The target is a RICIN domain-containing protein from the Terrabacteria group, possibly a single domain of it.

Target sequence: MSSISLTLAVPSLSTTAIILTKSTATPPQTTYVTISNRATGLLIDGMYRTNNGENCGQWSNSGSTAQQWVIETVGSYVKIKNRQTGLYIDGMGRTANNSIAGQYSSSSSYNQQWQQVPSGSYIKFKNRSTGLYLDGLGKTTDGADLGQWKKVTATISNGW

Starting binder: MSKEEREYQDKLFEESLTEEDKKLRKEFLKAIKEPGTELSEELREFMDDFIIIPYRTLEDLKR

All structures and binding effects here come from computation, not from measurement.

## Step 1

The binder's M1 contacts target G63, and its F50 lies against target I35, S36, N37, I44, F125 and L134. Its I51 and I53 pair through their backbones with target S36 and T34. What happens with M1→L, F50→V, I51→S and I53→N?

The set is predicted to be tolerated, without a gain, so the parent sequence stays. V50 reaches less of the hydrophobic patch, L1 shifts to target N61 and S62, and N53 adds a hydrogen bond to target S36. The strand's backbone bonds survive, which may explain the tolerance.

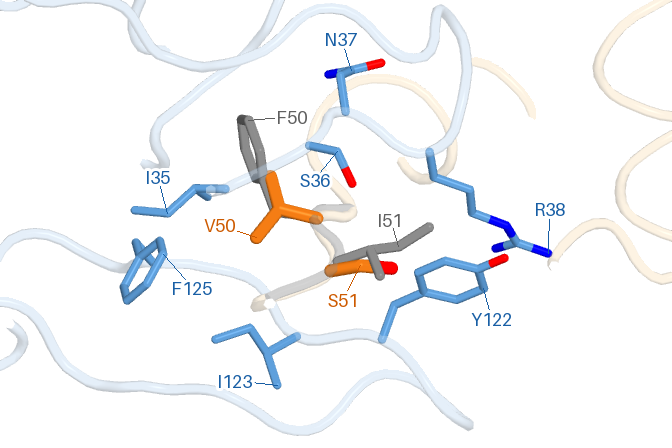
F50→V and I51→S near target I35, S36, Y122 and F125, with old side chains gray, new ones orange and target residues blue. Here and below, any dashes link polar atoms that lie close in one sampled model; a bond that most other predictions lack is treated as absent in the text.

## Step 2

Binder D21 forms a salt bridge with target R38 and a hydrogen bond with Y122. How does D21→N fare alongside F50→S in the hydrophobic patch?

The calculation disfavors the pair, and it is dropped. No reliable bound arrangement emerges. Losing the charge or the nonpolar bulk could be responsible.

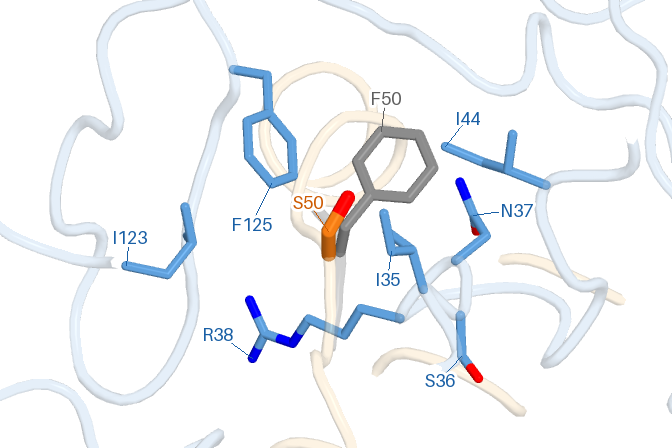
F50→S among target I35, I44, I123 and F125.

## Step 3

Binder F50 faces largely nonpolar target residues, while I53 bonds to the backbone of target T34. What do F50→K and I53→N do?

They bring a large predicted loss and are discarded. The binder's placement becomes uncertain. Since N53 is tolerated in step 1, the likelier culprit is lysine's charge in a greasy site.

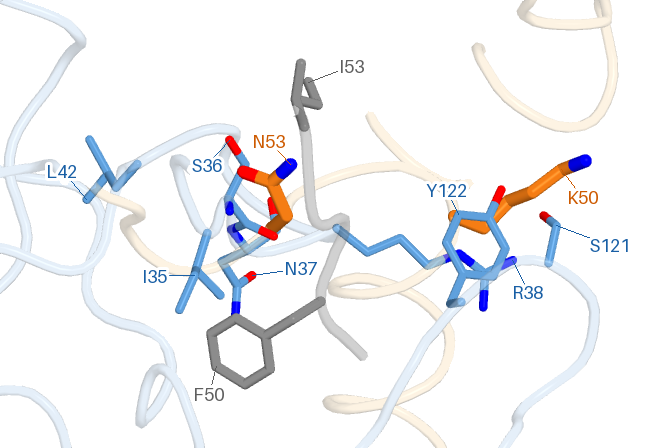
F50→K and I53→N, overlaid on the parent's pose, with target I35, S36, N37 and Y122.

## Step 4

Binder R6 rests on target N61 and S62, R25 bonds to the backbone of target R38 and A39, and D49 pairs with target R38 and K124. How do R6→Q, R25→F and D49→W compare?

They are predicted to impair binding, leaving the parent unchanged. The complex is too uncertain to read, but phenylalanine cannot supply arginine's hydrogen bonds, and tryptophan may crowd the site.

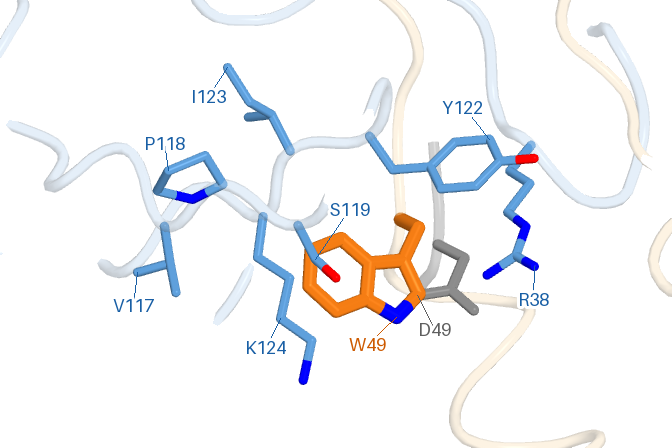
D49→W beside target R38, S119, Y122 and K124.

## Step 5

Binder F46 leans on target R38 and A39. Besides its salt bridges, binder D49 hydrogen-bonds to target S119. What follows from F46→L and D49→S?

The pair is computed to be favorable and becomes the parent sequence. L46 adds a backbone hydrogen bond to target A39. S49 loses the salt bridges and the S119 bond but keeps its backbone pairing with target R38. Smaller side chains may let this segment sit more snugly.

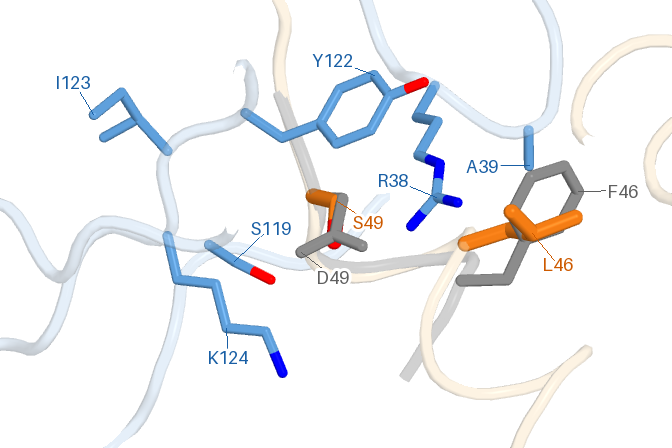
D49→S and F46→L around target R38, A39, Y122 and K124.

## Step 6

Binder Q9 hydrogen-bonds to target T34, and S49 sits against target R38 and Y122. What is the effect of Q9→L with S49→D?

The result is a predicted loss, so neither is kept. L9 gives up the T34 bond, while D49 recovers its salt bridges. Those bridges may not repay the cost of stripping water from a charge, although L9 could also be to blame.

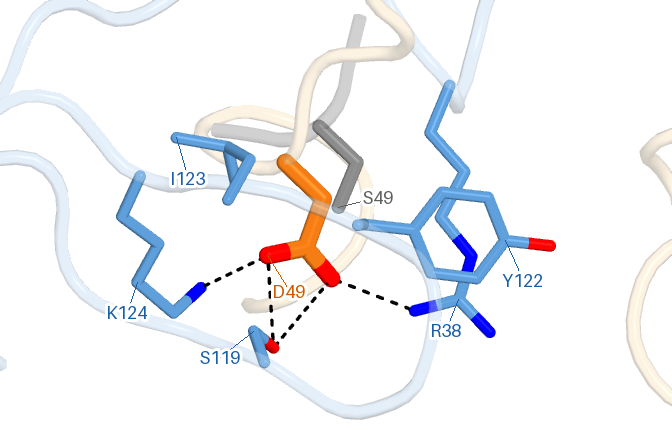
S49→D near target R38, S119 and K124.

## Step 7

Binder I51 touches target Y122, and P54 only grazes target Y32 and V33. Do I51→H and P54→Y make a difference?

They are computed to be neutral, and the parent stays. H51 additionally reaches target R38, and Y54 meets target T15 and T31. These extra contacts apparently add little overall.

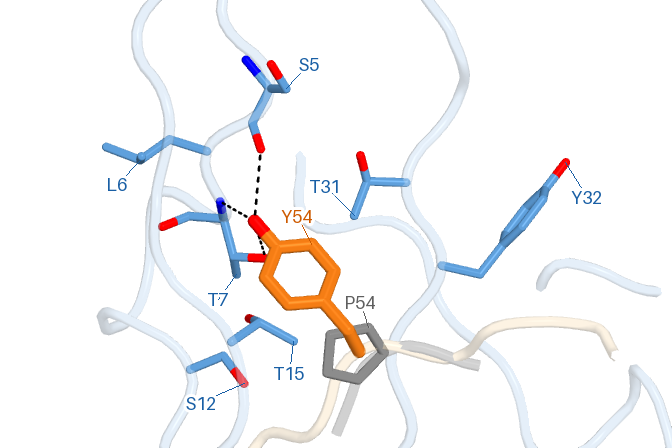
P54→Y near target T15, T31 and Y32.

## Step 8

Binder M47 bonds through its backbone to target N37 and G136 and lies against L137, G138 and W160. Binder F50 occupies the hydrophobic patch. How do M47→I and F50→L fare?

The calculation strongly disfavors them, and both are dropped. No dependable pose is found. Valine is tolerated at position 50, so suspicion falls on I47, whose branching near the backbone could disturb those bonds.

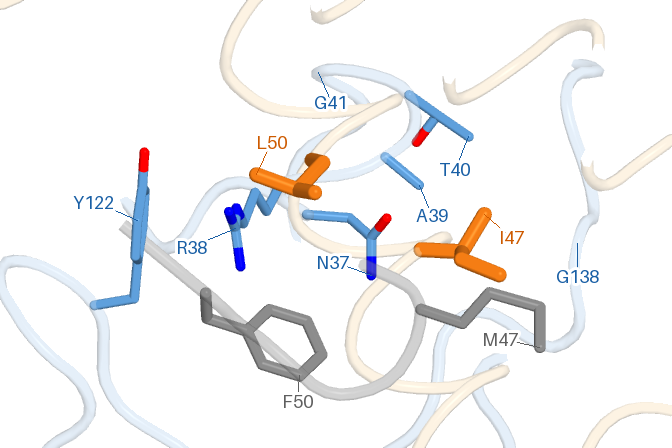
F50→L and M47→I, superimposed on the parent's pose, with target N37, R38, Y122 and G138.

## Step 9

Binder Q9 and D10 hydrogen-bond to target T34 and N61, respectively, and E45 pairs with target K124. What comes of Q9→S, D10→N and E45→D?

Together they are predicted to improve binding and are carried forward. D45 forms salt bridges with target R38 and K124, N10 keeps the N61 bond, and S9 makes little contact. The shorter acid may fit better between the positive charges, though its contribution is not isolated.

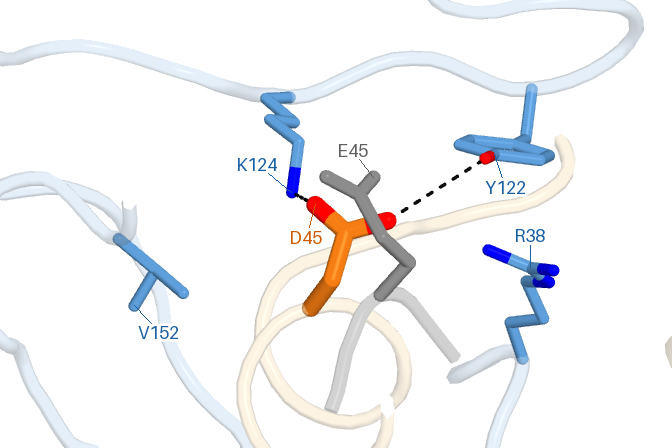
E45→D with target R38 and K124.

## Step 10

Binder L12 has no lasting target contact. Binder D48 pairs with target K124 but also lies close to the negative D135. What do L12→E and D48→N change?

Predicted binding is essentially level, so the parent is retained. E12 stays clear of the target, and N48 still touches target K124 and D135. Removing an attraction and a repulsion together may cancel out.

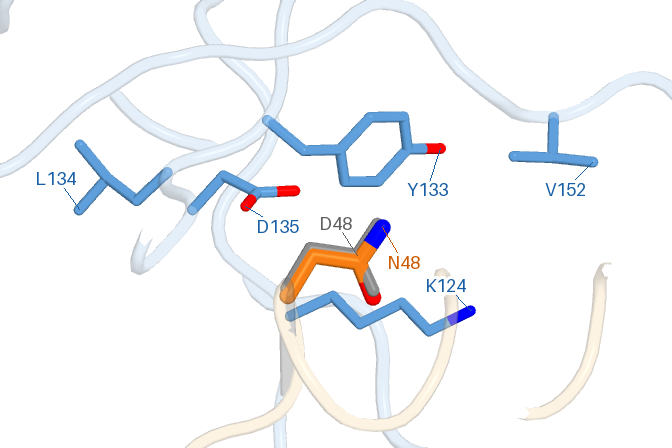
D48→N beside target K124 and D135.

## Step 11

Binder S9 skims target T34 and N61, I51 touches target Y122, and L12 and R56 make no regular contact. How do S9→I, L12→E, I51→V and R56→K perform?

This combination is predicted to be advantageous and becomes the parent sequence. I9 settles against target T34, V51 preserves isoleucine's contacts, and E12 and K56 remain off the interface. Packing on T34 may help, but the credit cannot be divided.

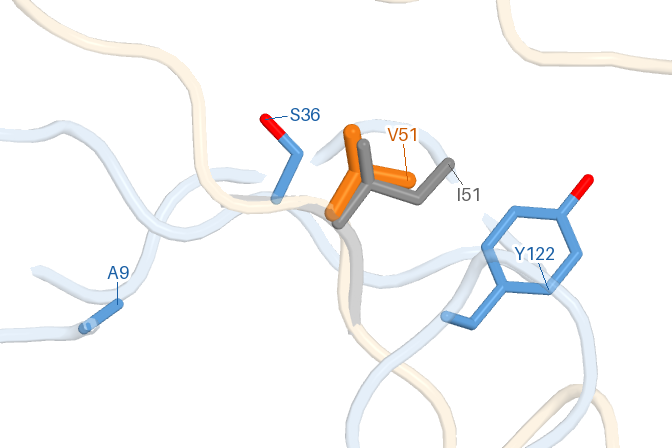
I51→V near target S36 and Y122.

## Step 12

Binder D21 still engages target R38 and Y122, while L29 just brushes target T140. What happens with D21→S and L29→I?

The replacements are computed to be unfavorable and are set aside. S21 hydrogen-bonds to target R38 and Y122 but cannot form a salt bridge. With I29 as marginal as leucine, the missing charge is the probable cause.

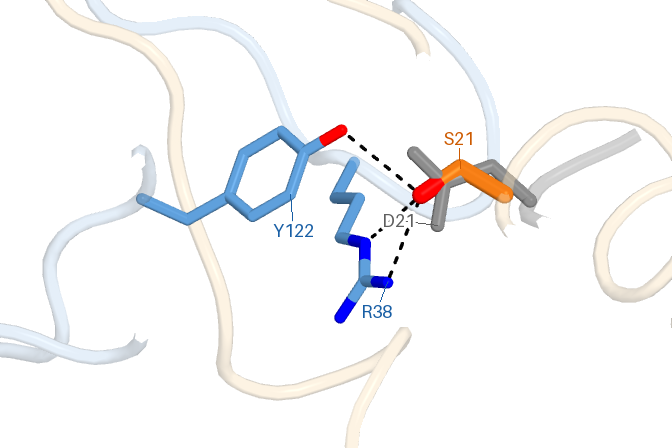
D21→S facing target R38 and Y122.

## Step 13

Binder L46 contacts target R38 and A39, and D48 contacts target K124 and D135. Binder P54 grazes target Y32, while Y55 rests on target Y32 and Q68. What results from L46→F, D48→M, P54→A and Y55→R?

The set is predicted to be severely damaging and is rejected. Without a trustworthy model of the complex, the cause stays open. Possibilities include the nonpolar methionine among charges and the loss of the tyrosine ring.

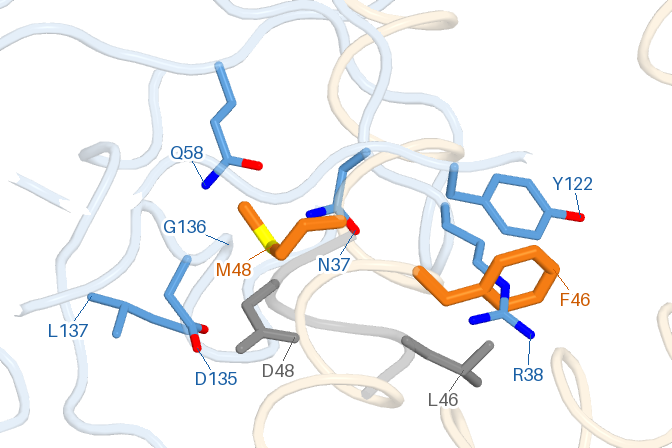
D48→M and L46→F, placed on the parent's pose, with target N37, R38, D135 and G136.

## Step 14

Binder L39 hardly touches target W160, and D48 sits by target K124 and D135. How does L39→F fare with D48→N?

The calculation favors this pair, which becomes the parent sequence. N48 removes the repulsion with target D135, and binder R44 now packs against that residue. F39 has no consistent target contact. Since N48 gives no net gain in step 10, F39 or the altered background may matter, but the contacts do not explain how.

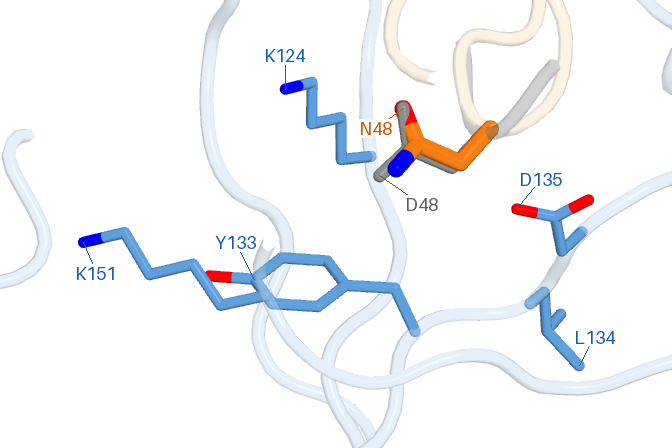
D48→N near target K124, Y133 and D135.

## Step 15

Binder D21 and R44 form salt bridges with target R38 and D135, respectively. Binder L24, in a helix, skims target R38, and Y55 rests on target Y32 and Q68. What do D21→N, L24→P, R44→Q and Y55→R do?

They are predicted to impair binding sharply, so the parent stands. The salt bridges vanish, Q44 also leaves target W149, and R55 brings a positive charge near target R83. Proline may distort the helix as well, so several effects could add up.

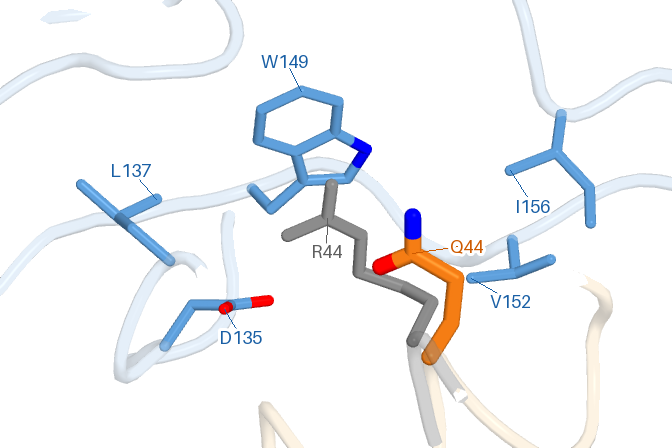
R44→Q near target D135, W149 and V152.

## Step 16

Binder R6 lies along target N61, S62 and G63, and I32 lightly touches target G138 and T140. Do R6→I and I32→V matter?

Both are predicted to be tolerated, with no advantage, and are not kept. I6 retains a backbone bond to target N61, and V32 remains peripheral. Arginine's charge appears dispensable here.

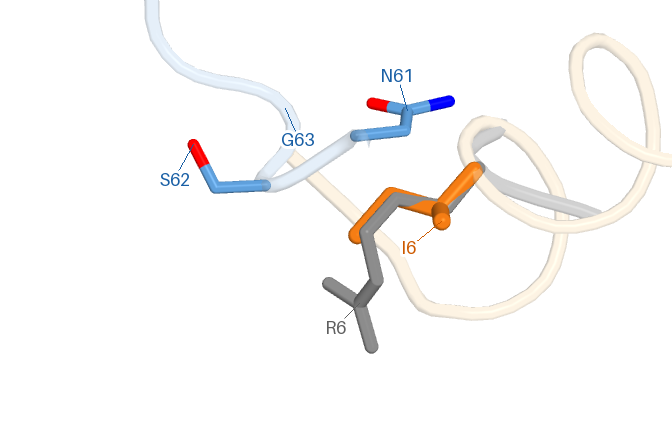
R6→I beside target N61, S62 and G63.

## Step 17

Binder I9 packs against target T34, while L29 now has no persistent target contact. What is the effect of I9→Y and L29→K?

They yield a predicted gain and are adopted. Y9 only grazes target T34 and N61, and K29 stays off the interface. Binder M1 gains contact with target N61 and S62, while R6 and N10 lose their bonds to N61. These shifts do not clearly explain the result.

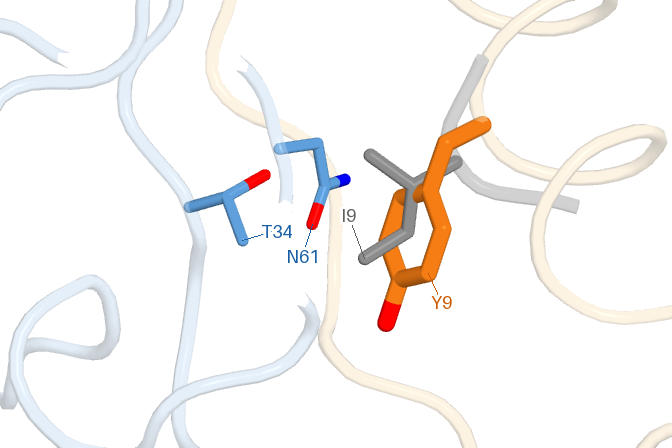
I9→Y near target T34 and N61.

## What the predictions favor

The best design comes from step 17. It is predicted to bind far better than the starting binder, with a confidently modelled interface.

Final binder: MSKEEREYYNKEFEESLTEEDKKLRKEFKKAIKEPGTEFSEELRDLMNSFVIIPYKTLEDLKR

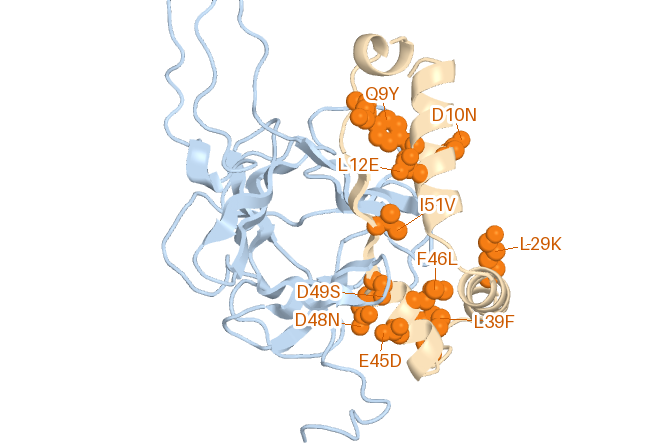
The final complex, with the target pale blue, the binder pale orange and side chains that differ from the start as orange spheres.

The predictions favor a binder strand, positions 49 to 53 with Y55 beyond, that pairs its backbone with target R38, S36, T34 and Y32. Position 50 suits a hydrophobic side chain facing target I35 and F125: phenylalanine is retained, and valine is tolerated in one combination. Position 51 accepts varied side chains.

Around the strand, they favor well-placed charges: binder D21 and D45 toward target R38, D45 also toward K124, and binder R44 toward target D135. Neutral polar residues suit binder positions 48 and 49, alongside leucine at 46 and methionine at 47. Binder F13 and F28 supply aromatic packing and R25 bonds to the target backbone, though none is tested alone.

The replacements to avoid, each disfavored in combination with others, are those that neutralize binder D21 or R44, put serine or lysine at 50, tryptophan at 49, isoleucine at 47 or proline at 24, or place arginine at 55 near target R83.